Fitting a nanobody to glyoxalase domain-containing protein 5

A surface that mixes exposed hydrocarbon with charged groups poses a double problem: a binder must cover the greasy parts while leaving each charge either a partner or access to water. The largely helical site examined here, on glyoxalase domain-containing protein 5, was such a surface. All structures and binding outcomes below were computed, not measured.

Target sequence: MIKRLDHLVLTVRDVQATCAFYTRYLQMELITFKGDRKALKFGQQKINLHQYGNEFEPKAHHPTPGSGDLCFITSEPIKLIQTRLESKGIRLEEGPVQRTGANGPILSIYFRDPDGNLLELSNEL

Starting nanobody, numbered sequentially rather than by an antibody scheme: AVQLQASGGGFVQPGGSLRLSCAASGFTSSIIVMGWFRQAPGKEREFVSAIILSSGKSYYADSVKGRFTISRDNSKNTVYLQMNSLRAEDTATYYCAAVQDSDDESEPDKIYWGQGTQVTVSS

The predicted pose of the binder on its target:
């Protein structure tokens, strides 16, 4: 039936600010498609971006900036990521702490993007 | 490009101490973090310690916390790893790493690696 999540959509207050944040701090690849639409690619997935108040159709019934709560798996050591993020002024909301991932225990740190979406970065244990 | 020179490895008995150093050269003005990794034969490279150069805040792997201390000398673009109470399981090649902040906010940071210095803890 379903194999994987291909993409999700975030509705954001400032597309340019979101693009800068995710490329700089999460090292995602910025993609422009259909003229001026923006997406952030990582692995075999992407996040498509909609500008709040000017979303592309079809769209979520309640497109809401800051409603995201996302967990990403990384092979880079979480303590190195923590060190790098804090050196750039990012304040962690929590972690490192152990959590339950889809494939077993994970070690996680949490922080916020420009719209207040909760971002979790994790190593599988 | 940033170049890293690591030194200070050697042979030491269990319980002994060593001090590693790593000097950065090249375009060092945008280096934000320096640290140490290690790799034993047949194992993956693992994080040991890192330090934020601007604040001096430091981080350690659980296996070395309380025994190892990372420090910096920003005037020499150099970091040190003081390794006390060494154990046989600390035997590895130790690699210095430096993280350079990208000039372009839309590009990822670059990680530079030094050669490596052997630490052997044995009777």
């Amino acid at each position: 039936m379903i194999k994987r999540l291909d993409h999700l959509v975030l509705t954001v207050r400032d597309v340019q600010a979101t693009c800068a944040f995710y490329t700089r701090y999460l090292q995602m690849e910025l993609i422009t498609f259909k003229g001026d639409r923006k997406a952030l690619k990582f692995g075999q997935q992407k996040i498509n971006l909609h500008q709040y108040g000017n979303e592309f159709e079809p769209k979520a019934h309640h497109p809401t900036p800051g409603s995201g709560d996302l967990c990403f798996i990384t092979s880079e050591p979480i303590k190195l990521i923590q060190t790098r993020l804090e050196s750039k002024g990012i304040r962690l909301e929590e972690g490192p702490v152990q959590r339950t991932g889809a494939n077993g225990p994970i070690l996680s740190i949490y922080f916020r993007d420009p719209d207040g979406n909760l971002l979790e970065l994790s190593n599988e244990l | 490009a940033v170049q890293l020179q690591a030194s200070g490895g050697g042979f030491v008995q269990p319980g002994g101490s060593l001090r590693l150093s790593c000097a950065a050269s090249g375009f060092t003005s945008s280096i934000i973090v320096m640290g140490w990794f290690r790799q034993a034969p047949g194992k993956e490279r693992e994080f040991v310690s890192a330090i934020i150069l601007s604040s001096g805040k430091s981080y350690y792997a659980d296996s070395v916390k309380g025994r190892f201390t990372i420090s910096r000398d920003n005037s020499k673009n150099t970091v040190y790893l003081q390794m006390n109470s060494l154990r046989a399981e600390d035997t590895a090649t130790y690699y210095c790493a430096a993280v350079q902040d990208s000039d372009d906010e839309s590009e990822p940071d670059k990680i530079y690696w030094g050669q490596g210095t052997q630490v052997t803890v044995s009777s």

Initially, the nanobody's framework residues Phe37 and Phe47 covered target Pro77 and Leu80, CDR2 lay against the helix bearing target Thr83 and Glu86, and an acidic CDR3 faced target Arg24, Arg84 and Lys88. Each candidate was built from, and compared with, the best design so far, called the template.

The predicted effect of D109W+I111W was a large drop in target engagement. Binder Asp109 had formed salt bridges with target Arg84 and Lys88, while binder Ile111 only grazed the surface. The candidate could not be placed reliably, so lost charge pairing and excess bulk were only possible causes.

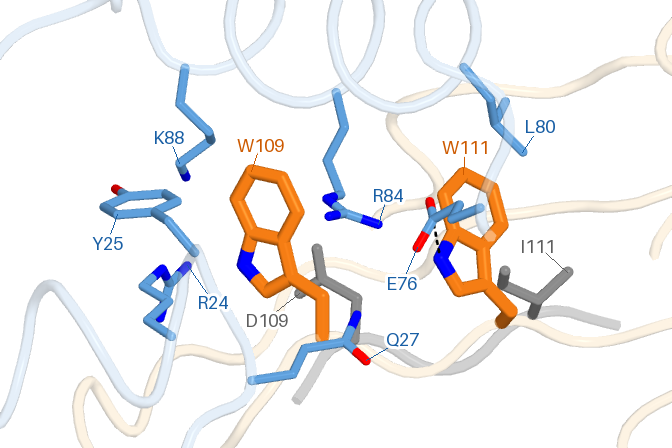
D109W+I111W near target Arg84 and Lys88, with old side chains gray, new ones orange and target residues blue. Dashes in these pictures mark polar contacts in a single prediction; the description keeps to bonds found in a majority of the models.

Once D101E+E105S was introduced, the modelled interaction strengthened, and this candidate became the template. Binder Glu101 kept the salt bridges to target Arg24 and Lys88 and, being one methylene longer, also packed against that lysine. Binder position 105 traded a backbone hydrogen bond with target Thr23 for packing against target Arg24. Either substitution could have supplied the gain.

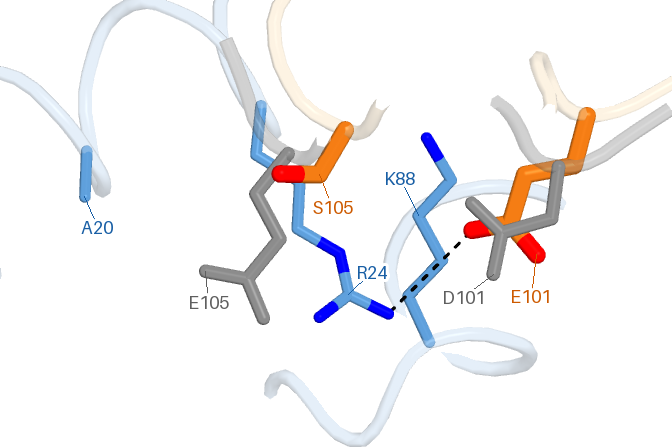
D101E+E105S beside target Ala20, Arg24 and Lys88.

V33A+P108S made the binder far inferior to the template in predicted binding. Binder Val33 had rested on target Thr83, and binder Pro108 on target Gln27. No dependable pose emerged, but alanine offers less packing surface, and replacing proline may have loosened CDR3.

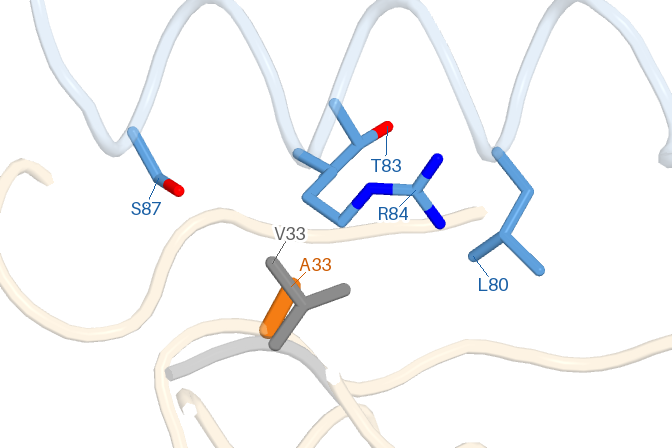
V33A near target Leu80, Thr83, Arg84 and Ser87.

The computed interaction suffered with Y59G+S106D. Binder Tyr59 had lain across target Gln82, Thr83 and Glu86, hydrogen bonding to the glutamate, whereas glycine made no lasting contact. Binder Asp106 merely brushed the target, and binder Glu101 lost its bridge to target Lys88. Removing the ring plausibly cost more than the contacts gained elsewhere repaid, though it was not tested alone.

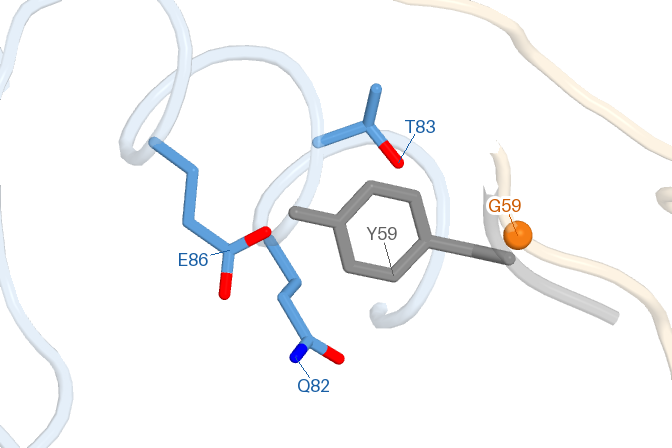
Y59G opposite target Gln82, Thr83 and Glu86.

In the V33Y+S106H candidate, the binder's predicted hold was much weaker. Binder Val33 had sat against target Thr83, while binder Ser106 hardly reached target Thr23. The new arrangement was too uncertain to interpret. Together with the alanine candidate, this suggested a narrow size preference at position 33, although both carried a second substitution.

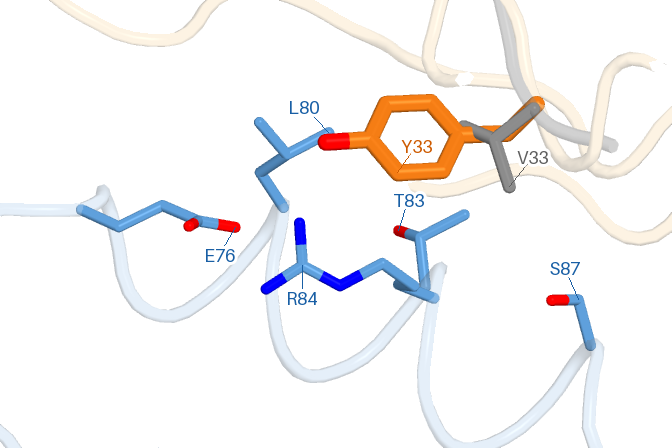
V33Y laid onto the template's pose, near target Leu80, Thr83 and Arg84.

The model estimated that V99I+I111Y boosted binding, and the pair was carried forward. Binder Ile99 kept valine's contact with target Arg84 and also reached target Leu80. Binder Tyr111 replaced glancing contacts with hydrogen bonds to target Glu76 and Arg84, and packed on the glutamate. Some packing disappeared elsewhere, but extra hydrocarbon by the leucine and a hydroxyl near the charges apparently outweighed that.

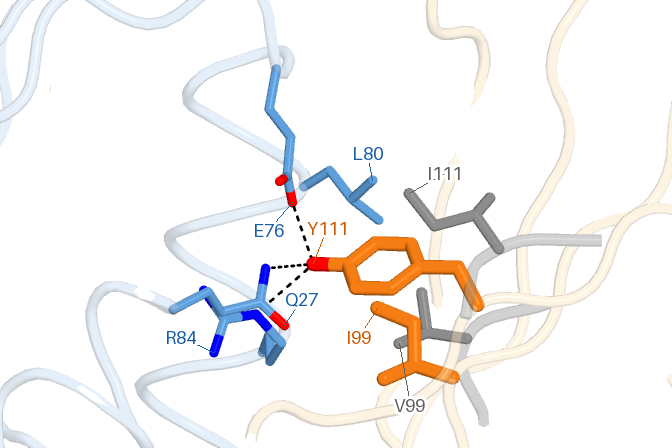
V99I+I111Y beside target Glu76, Leu80 and Arg84.

The effect of E101P+S106T was reduced engagement in the prediction. Binder Thr106 gained packing on target Ala20 and a backbone hydrogen bond with target Thr23. Binder Pro101, however, gave up the salt bridges to target Arg24 and Lys88, probably the greater loss.

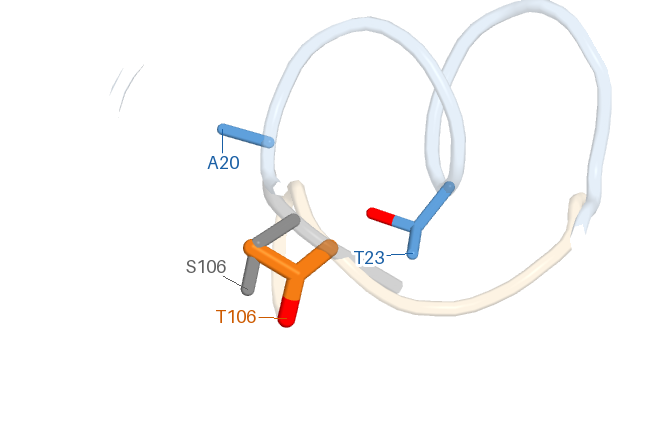
S106T next to target Ala20 and Thr23.

With S106F+E107V in place, the predicted interaction strengthened, giving a new template. Where serine had scarcely met the target, binder Phe106 settled onto target Cys19, Ala20 and Leu30. Binder position 107 went from no stable contact to a faint one, and binder Asp109 lost its bridge to target Arg84. Covering a nonpolar patch was the likeliest benefit, though the valine may have contributed.

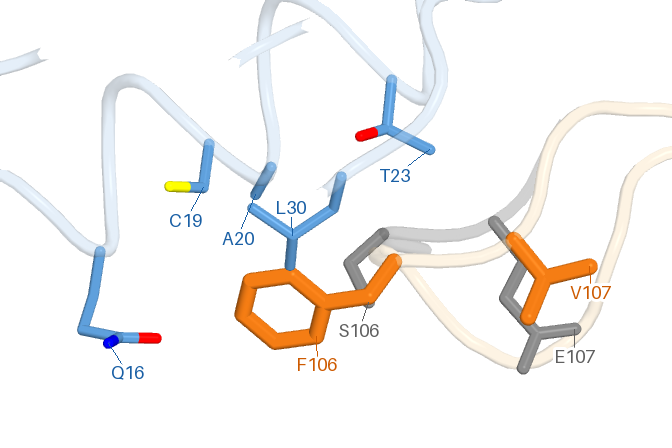
S106F+E107V near target Cys19, Ala20, Thr23 and Leu30.

For binding the target, I99L+Y111I was predicted to be far inferior to the template. Binder Leu99 still met target Arg84 but no longer packed on target Leu80, and binder Ile111 could not make tyrosine's hydrogen bonds. Binder Phe37 also lost its contact with target Pro77. Both side-chain branching and the missing polar contacts may have mattered.

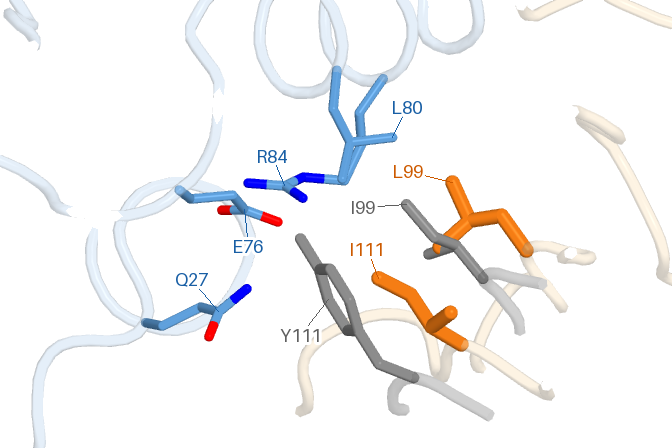
I99L+Y111I beside target Glu76, Leu80 and Arg84.

The modelled interaction suffered badly with A50N+D109L. Binder Asn50 added a hydrogen bond to target Thr83, and binder Leu109 exchanged a salt bridge for packing on target Arg24, Tyr25, Arg84 and Lys88. Meanwhile, both framework phenylalanines lost target Pro77, and binder Ile32 lost target Lys88. The new contacts perhaps came at the price of poorer overall seating and hydrocarbon among positive charges.

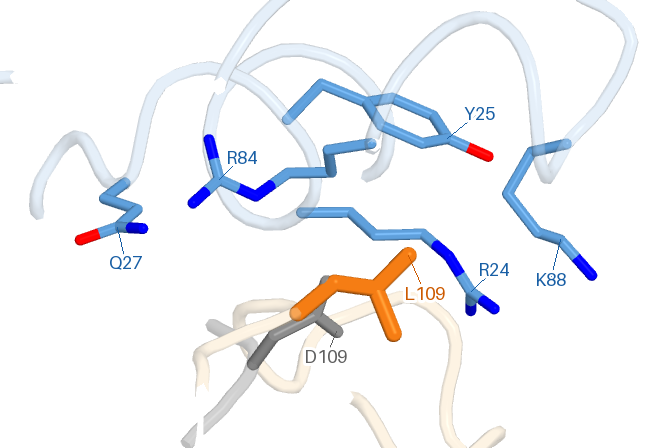
D109L among target Arg24, Tyr25, Gln27, Arg84 and Lys88.

In the Y59F+F106Y candidate, the computed hold was essentially unchanged, so the template stayed. Binder Phe59 lost the hydrogen bond to target Glu86 but packed against it, and binder Tyr106 covered the same patch as phenylalanine. The rings seemed to matter more than the hydroxyls, unless opposing effects cancelled.

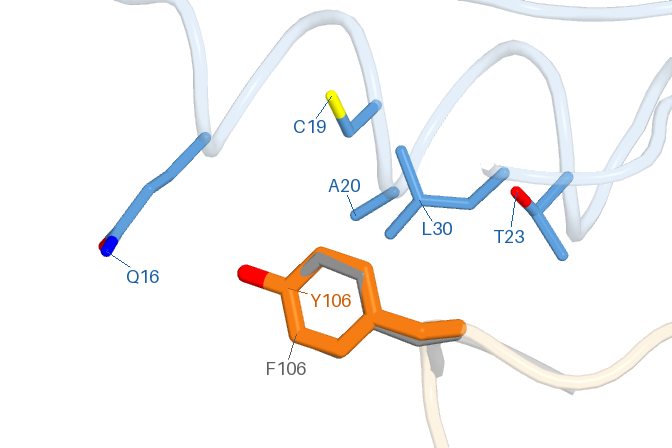
F106Y next to target Cys19, Ala20 and Leu30.

The model estimated that I99Q+E101L greatly diminished binding. These substitutions put a polar amide where binder Ile99 had touched target Leu80, and hydrocarbon where binder Glu101 had paired with target Arg24 and Lys88. Without a trustworthy pose, that chemical mismatch remained an inference.

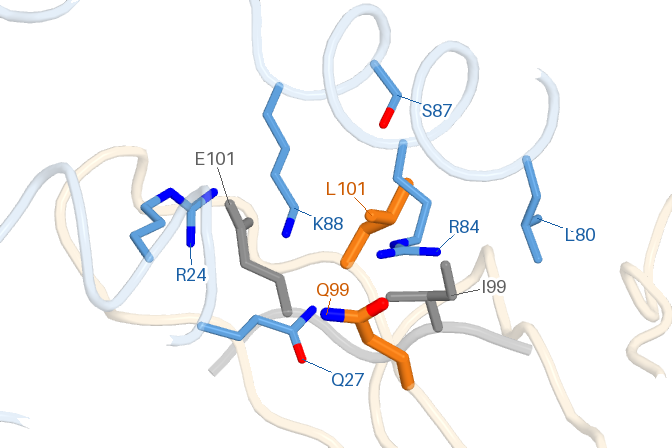
I99Q+E101L near target Arg24, Leu80, Arg84 and Lys88.

The predicted effect of I99R+F106L was sharply reduced engagement. Binder Leu106 still reached the nonpolar patch, but binder Arg99 left target Leu80 and Arg84 for target Gln27 and a salt bridge with target Glu76. The nanobody shifted, and its Ile32, Val33 and Phe37 lost contacts, which the new charge pair apparently could not offset.

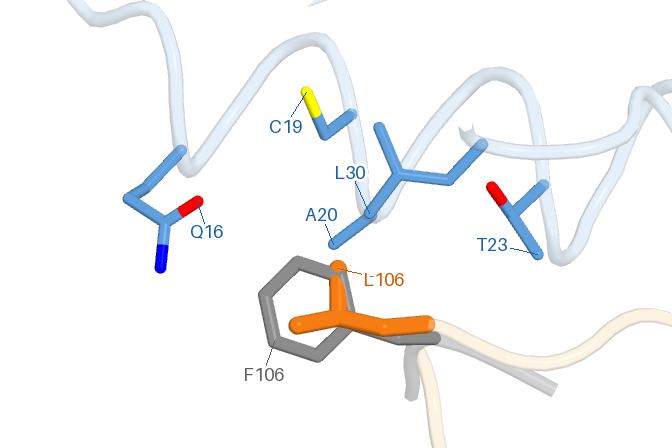
F106L beside target Cys19, Ala20 and Leu30.

Once E101D+Y111W was introduced, the computed interaction weakened greatly. Binder Asp101 kept the salt bridges, while binder Trp111 leaned on target Leu80 without tyrosine's hydrogen bonds to target Glu76 and Arg84. Binder Ile99 lost its own contact with that leucine. An aromatic ring alone therefore seemed insufficient at position 111, although the shorter acid may have shared the blame.

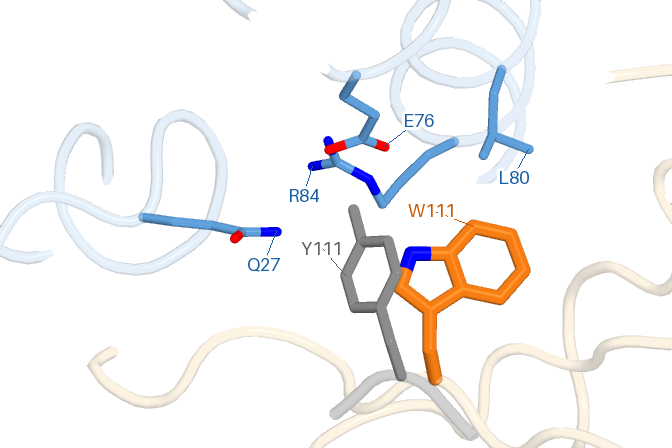
Y111W near target Glu76, Leu80 and Arg84.

I99Y+S102W left the binder's expected affinity far below the template's. Binder Ile99 had fitted against target Leu80 and Arg84, while binder Ser102 only skimmed target Arg24. The large rings may have crowded the interface, but no reliable placement was available to confirm this.

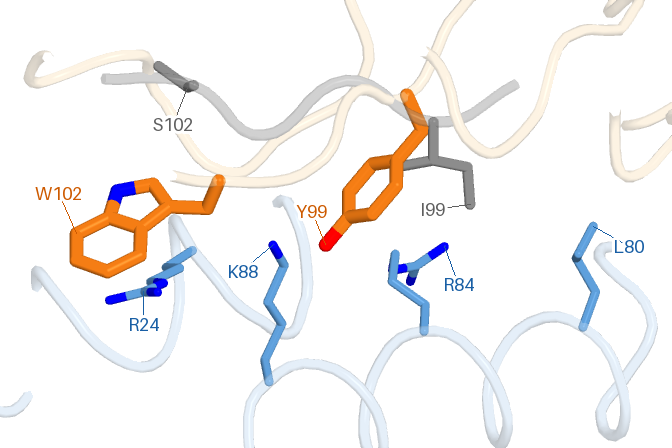
I99Y+S102W near target Arg24, Leu80, Arg84 and Lys88.

The predicted interaction suffered severely with A50H+E101W. Histidine added bulk where binder Ala50 had met target Thr83, and tryptophan removed the acid facing target Arg24 and Lys88. The pose was uncertain, so contacts could not show which mattered more.

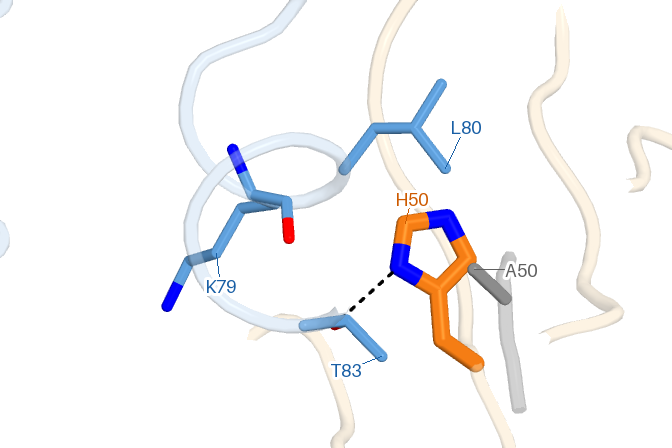
A50H opposite target Lys79, Leu80 and Thr83.

The best design overall carried V99I+D101E+E105S+S106F+E107V+I111Y. It had a confidently modelled interface and was predicted to bind far better than the starting nanobody.

Final sequence: AVQLQASGGGFVQPGGSLRLSCAASGFTSSIIVMGWFRQAPGKEREFVSAIILSSGKSYYADSVKGRFTISRDNSKNTVYLQMNSLRAEDTATYYCAAIQESDDSFVPDKYYWGQGTQVTVSS

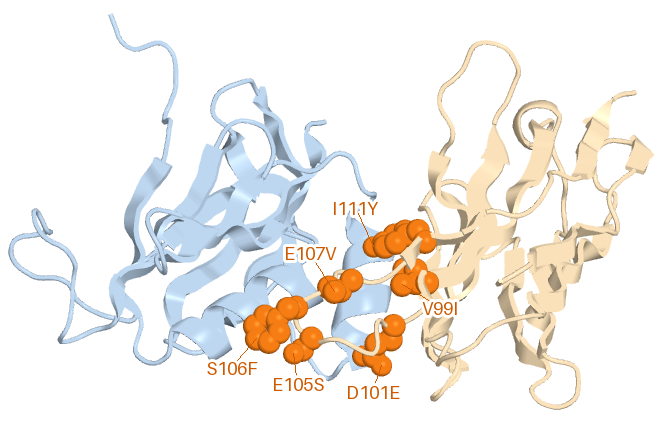
The final complex, with the target pale blue, the binder pale orange and side chains that differ from the start as orange spheres.

The predictions favored a CDR3 that matched each part of the site chemically. That meant isoleucine at binder position 99 against target Leu80 and Arg84, tyrosine at 111 to hydrogen bond with target Glu76 and Arg84, and phenylalanine or tyrosine at 106 over target Cys19, Ala20 and Leu30. They also favored acids facing the positive charges, with binder Glu101 bridging target Arg24 and Lys88, and binder Asp109 sharing that lysine. Outside CDR3, the favored binders kept compact Val33 and Ala50 against target Thr83 and an aromatic ring at position 59. Binder Phe37, Phe47, Lys57 and Asp62 supplied further packing and salt bridges but were never varied.

Because substitutions came in pairs, these preferences were inferences. With that caution, the predictions argued against removing the binder's acids at 101 and 109, resizing 33 or enlarging 50, stripping the ring from 59, replacing Tyr111 with isoleucine or tryptophan, and putting polar, charged or bulky side chains at 99.